Client: The target is an Imm11 family protein from Pasteurellaceae. Its site spans several strands and the neighbouring loops.

Target sequence: MMLYDIDMKTIYGDGYLFTKENKTDLYEIDPEYPNLCKSIGRSDVIRVLNGYFLFSKKLKDILSNDKSFKFNNVNIFYKKKLLSNDYYLVKVTNKIELVDYKNSIITGNPFFDKLVFKLENIEEHALVVSDKDDDYYVYYTENFRELVKSHDIDIDLLEIF

Starting minibinder: SRKEFLRILVKDLFNQAKRKVRFVLGYDLSPETIEKLRAYSNKVLEKYGVYKKKLAEVPDDEEDEEANELGEEAIEAILEILELARETRRENQ

How should I read the results?

Consultant: Every structure and binding effect here is inferred by computation, not measured. Each step mutates the binder and is compared with the parent sequence, the best design so far.

Client: In helix 1, K18 rests against target P110 and F111. What does K18Q do?

Consultant: Predicted binding is reduced. Glutamine keeps both contacts, but binder D12 loses its hydrogen bond to target Y16. Removing a positive charge near the target's aspartates may be the cost.

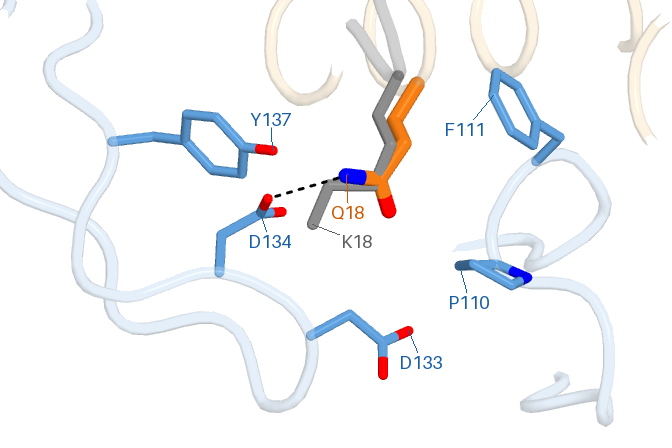
K18Q near target P110, F111 and D133, with the old side chain gray, the new one orange and target residues blue. Each close-up shows one of several predicted models, with close polar atoms joined by dashes; only those that persist from model to model count as bonds in the text.

Client: And I81K? This helix 3 isoleucine also touches target F111.

Consultant: Predicted binding is greatly reduced, and no reliable pose emerges. Lysine probably brings a charge into a greasy space around that ring.

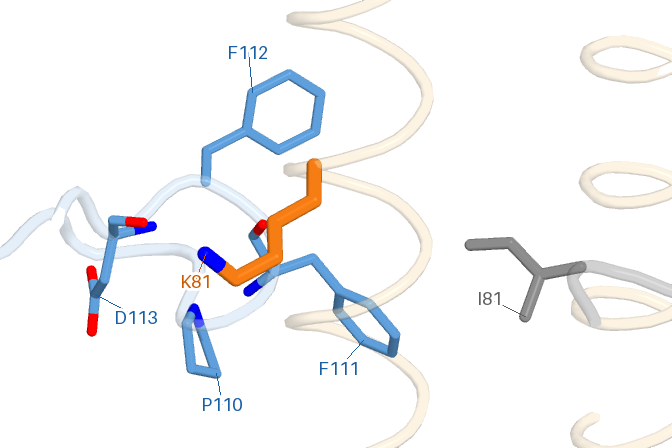
I81K laid onto the parent's pose, near target F111 and F112.

Client: S41, in helix 2, hydrogen-bonds to target N109 and meets F111. What about S41L?

Consultant: The reduction in predicted binding is large, with the binder's placement uncertain. Leucine cannot supply that hydrogen bond and may be too bulky.

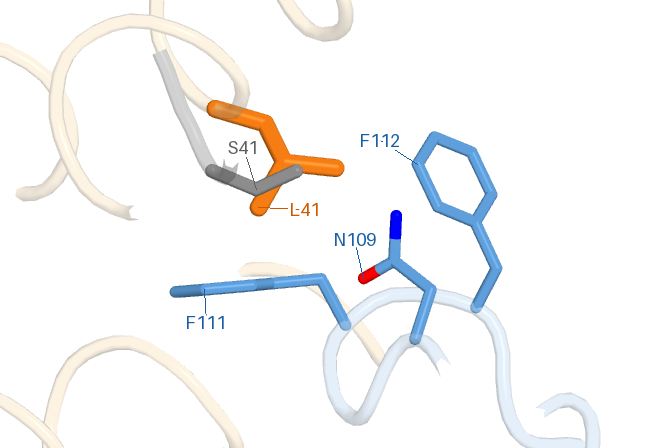
S41L beside target N109, F111 and F112.

Client: Consider L13I/F14M/L25F/E83T. L13 touches target Y12 and Y16, F14 meets F111, L25 meets F112, and E83 has no steady partner.

Consultant: Predicted binding is sharply reduced. Without a trustworthy pose, no single mutation can be blamed, though reshaping several hydrophobic contacts may spoil the fit.

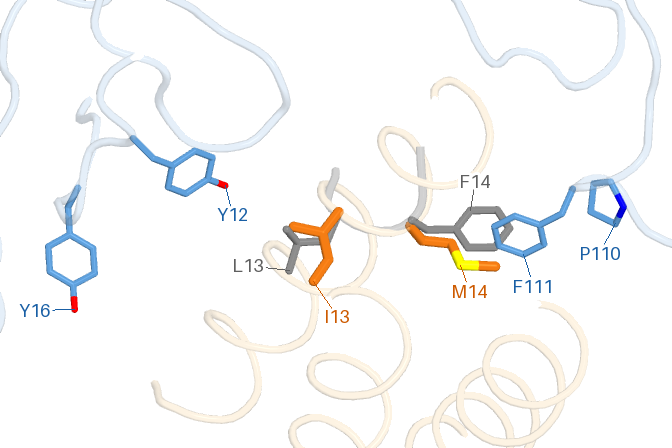
L13I/F14M with target Y12, Y16, P110 and F111.

Client: What of F5Y/R19L/I34Y? F5 touches target F18 and L49, R19 pairs with D5 and D134 and hydrogen-bonds to Y137, and I34 grazes F112.

Consultant: Predicted binding is essentially unchanged, so the parent sequence stays. Y5 keeps L49, Y34 settles against F112, and L19 lies on target Y137 and Y139. New packing may offset the lost salt bridges.

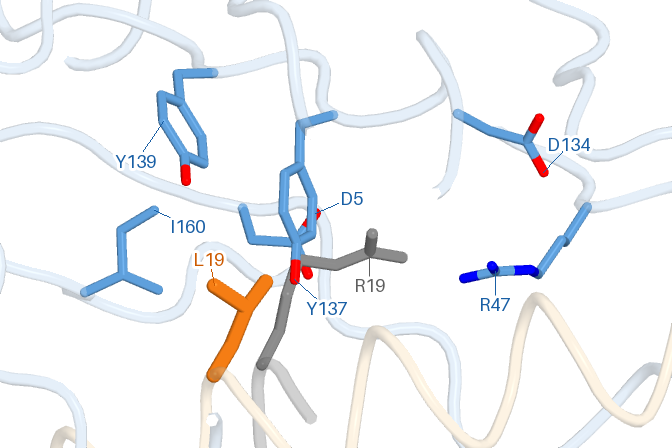
R19L among target D5, D134, Y137 and Y139.

Client: K20 forms a salt bridge with target D7. How does K20R fare?

Consultant: It improves predicted binding and is carried forward. Arginine pairs with target D5 instead and leans on L158, while binder F23 gains target F161. Its longer reach and broad charged tip probably suit this spot.

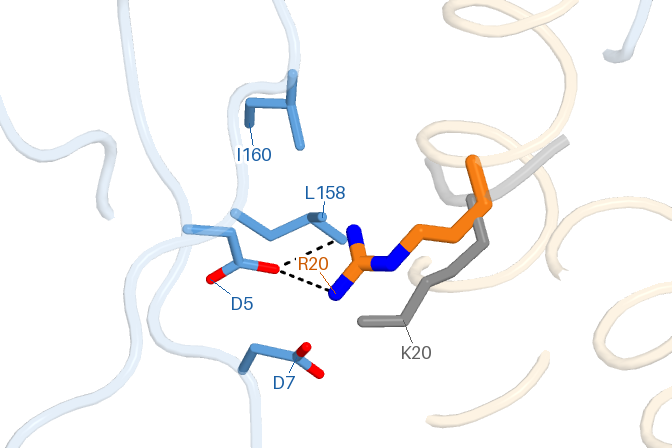
K20R with target D5, D7 and L158.

Client: Next is F5M/F14Y/R19V. F5 touches target F18 and L49, F14 meets F111, and R19 contacts D5 and Y137, close to R47.

Consultant: Predicted binding is improved, making this the parent sequence. M5 has no steady contact, Y14 keeps F111, and V19 sits against target Y137 and I160. Replacing repulsion from R47 with nonpolar packing may help, but no mutation is isolated.

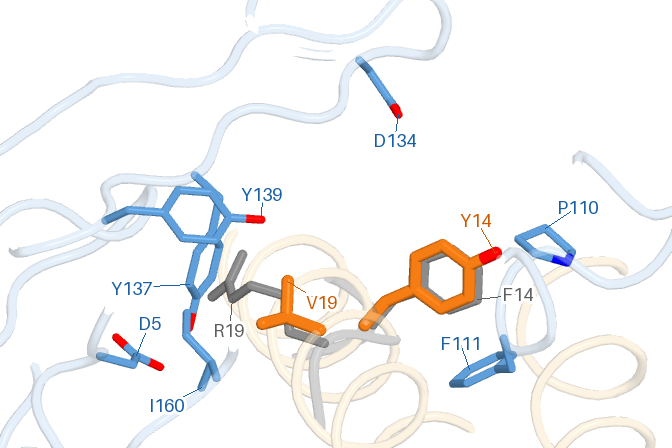
R19V/F14Y near target F111, Y137 and I160.

Client: And I8A/F23M/G26Q? I8 touches target L49 and N50, F23 covers E159 and I160, and G26 has no lasting contact.

Consultant: Predicted binding stays about level, and these are not kept. A8 loses its contacts, M23 meets target L158 and I160, and Q26 only brushes I160. The effects may be small or may cancel.

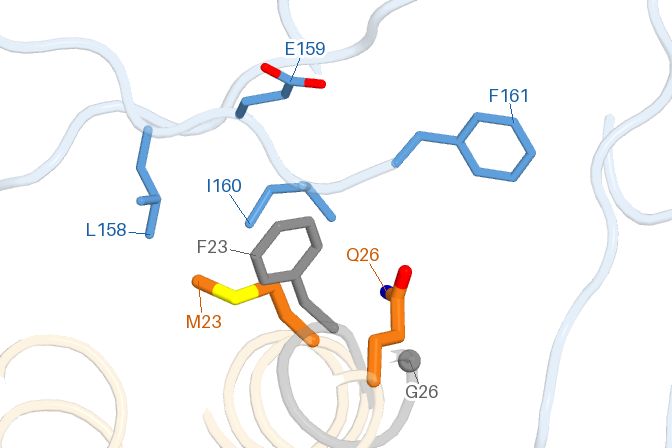
F23M/G26Q alongside target L158 to F161.

Client: What about I8A/N15V/G26Q/L79Q? I8 and G26 start as before, N15 touches target Y137, and L79, in helix 3, touches Y12.

Consultant: This set improves predicted binding and becomes the parent sequence. V15 lies against target D135 and Y137, and binder K18 gains packing with P110 and D135. A8 touches L49, Q79 keeps Y12, and Q26 stays free. The previous step tentatively points to N15V or L79Q, with valine perhaps suiting the Y137 ring.

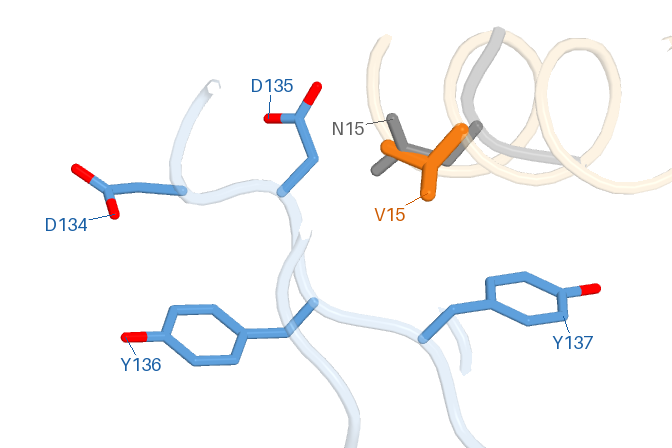
N15V beside target D135 and Y137.

Client: Take K11Q/R20Q/L25I. K11 and R20 form salt bridges with target D135 and D5 respectively, and L25 touches F112.

Consultant: Predicted binding is reduced. I25 keeps F112, but both salt bridges become neutral hydrogen bonds, suggesting that at least one of these aspartates prefers a charged partner.

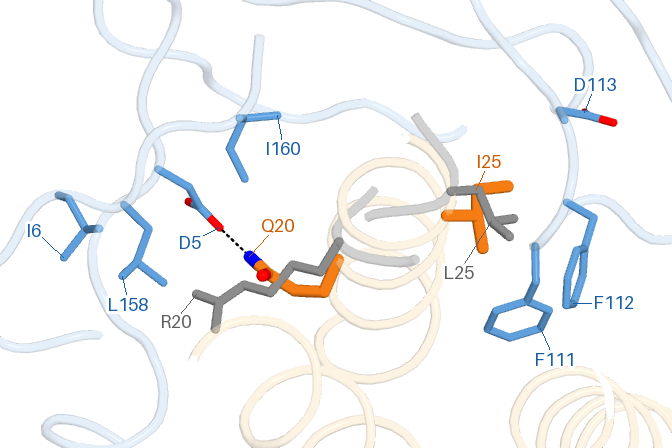
R20Q/L25I near target D5, F112 and L158.

Client: How about L9N/L13W/R22Y/R38L? L9 touches target Y12 and L49, L13 meets T10, and R38 meets F112. R22 pairs with target D113 and D131 and hydrogen-bonds to the P110 backbone.

Consultant: Predicted binding is much reduced, and the binder shifts. Y22 moves onto target K114, L115 and F117, N9 loses L49, W13 meets M8, and L38 keeps F112. Losing the R22 salt bridges plausibly contributes.

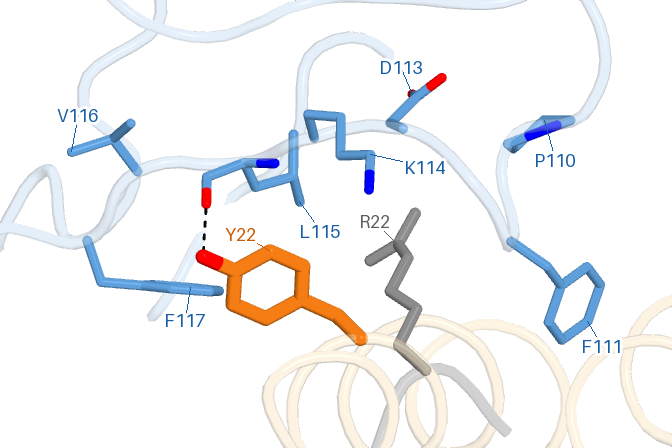
R22Y with target D113, K114, L115 and F117.

Client: And Q16M/F23W/L37I? Q16 touches target Y137, F23 spans E159 to F161, and L37 skims F112.

Consultant: There is no clear change in predicted binding, so the parent sequence stands. M16 keeps Y137, W23 adds a hydrogen bond to the E159 backbone, and I37 rests on F112. The contacts do not explain why no gain follows.

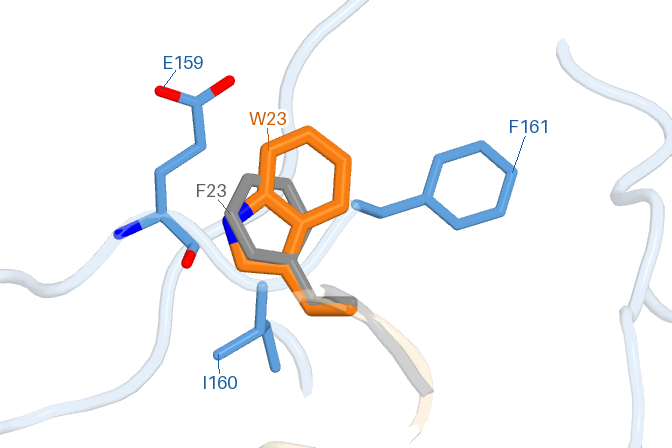
F23W against target E159, I160 and F161.

Client: What happens with L9K/K11A/A17F/L25D? L9 touches target Y12 and L49, K11 pairs with D135, A17 meets F111, and L25 meets F112.

Consultant: Predicted binding is strongly reduced, with a displaced pose. K9 loses L49, A11 loses the salt bridge, F17 meets target P110, and D25 turns to K114. Crowding beside F111 and putting charges at hydrophobic contacts are both plausible causes.

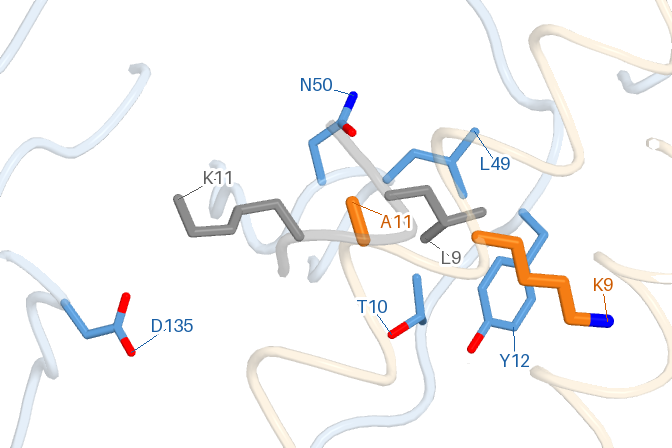
L9K/K11A near target Y12, L49 and D135.

Client: Consider D12V/L13Y/V19A. D12 touches target N50 and hydrogen-bonds to the G51 backbone, L13 meets T10, and V19 contacts Y137, Y139 and I160.

Consultant: Together they reduce predicted binding. V12 touches G51 without the hydrogen bond, Y13 hardly reaches target Y12, and A19 retains only Y137. The missing bond or the thinner packing could be responsible.

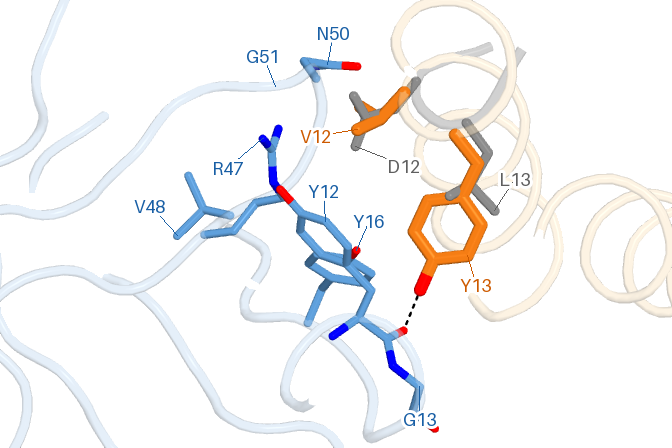
D12V/L13Y with target Y12, N50 and G51.

Client: And D12W/L25F/L37F/Q79W? D12 starts as before, L25 touches target F112, L37 grazes it, and Q79 meets Y12.

Consultant: Here predicted binding is heavily reduced. W12 lies against target M8, R47 and G51 without the hydrogen bond, both phenylalanines touch F112, and W79 moves to target I11. The large rings find contacts but may fit poorly.

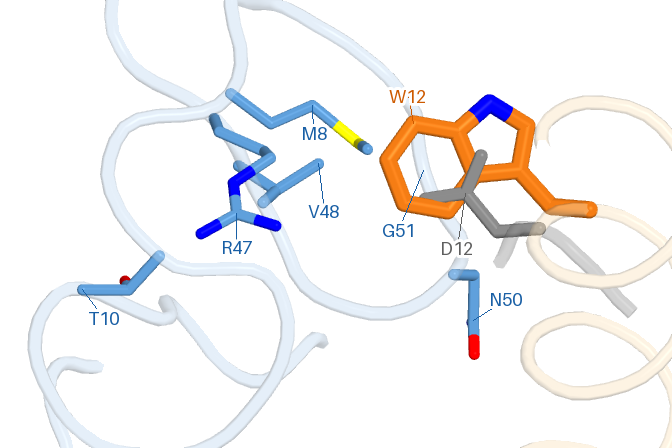
D12W among target M8, R47 and G51.

Client: What about K18R/R20H/F23H? K18 pairs with target D131, D133 and D135, R20 pairs with D5, and F23 spans E159 to F161.

Consultant: The result is reduced predicted binding. R18 lacks the D133 bridge, H20 offers D5 just a hydrogen bond, and H23 keeps the same neighbours. Weaker charge pairing is a likely reason, since histidine is mostly neutral.

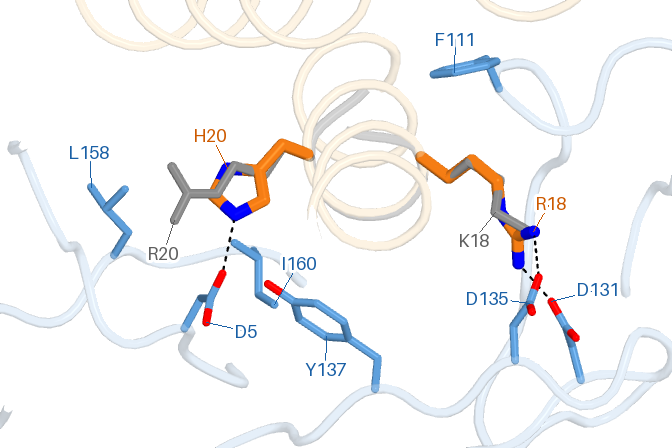
K18R/R20H near target D5, D131 and D135.

Client: How does M5L/K11R/D12E/Y14I fare? M5 brushes target L49, K11 pairs with D135, D12 bonds to the G51 backbone, and Y14 touches F111.

Consultant: Predicted binding is reduced. L5 rests on L49, R11 switches to the target's D134 backbone, E12 pairs with R47, and I14 scarcely reaches F111. The new contacts apparently do not repay those given up.

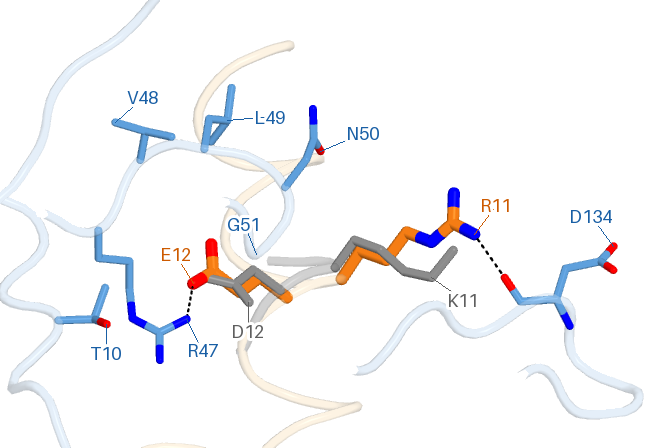
D12E/K11R with target R47, G51 and D134.

Client: Which design is best overall?

Consultant: The one carrying F5M/I8A/F14Y/N15V/R19V/K20R/G26Q/L79Q. Its predicted binding is greatly improved over the start, and its interface is modelled with confidence.

Final sequence: SRKEMLRALVKDLYVQAKVRVRFVLQYDLSPETIEKLRAYSNKVLEKYGVYKKKLAEVPDDEEDEEANELGEEAIEAIQEILELARETRRENQ

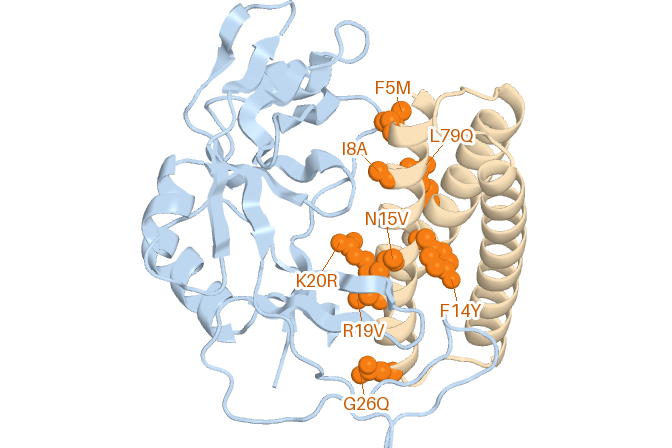
The final complex, with the target pale blue, the binder pale orange and side chains that differ from the start as orange spheres.

Client: So what does this target want from a binder?

Consultant: The predictions favor a snug, mostly nonpolar enclosure for target F111, built from binder Y14, A17, V21, V44, L45 and I81, with L25 against neighbouring F112. Position 41 appears to need a small polar side chain that can bond to target N109.

Along helix 1, they favor compact hydrophobics at 15 and 19 against target Y137, and a sizeable hydrophobic at 23 over I160. Arginine at 20 pairs with target D5, while positive K11, K18 and R22 meet the acidic group of D113, D131, D133 and D135. Binder D12 supplies a hydrogen bond to the target's G51 backbone.

They disfavor lysine at 81, leucine at 41, neutralizing those basic residues, and probably large rings at 12, 13 or 17. The evidence is most direct at 18, 20, 41 and 81, where single mutations stand alone; the other preferences are inferred from contacts and combined mutations.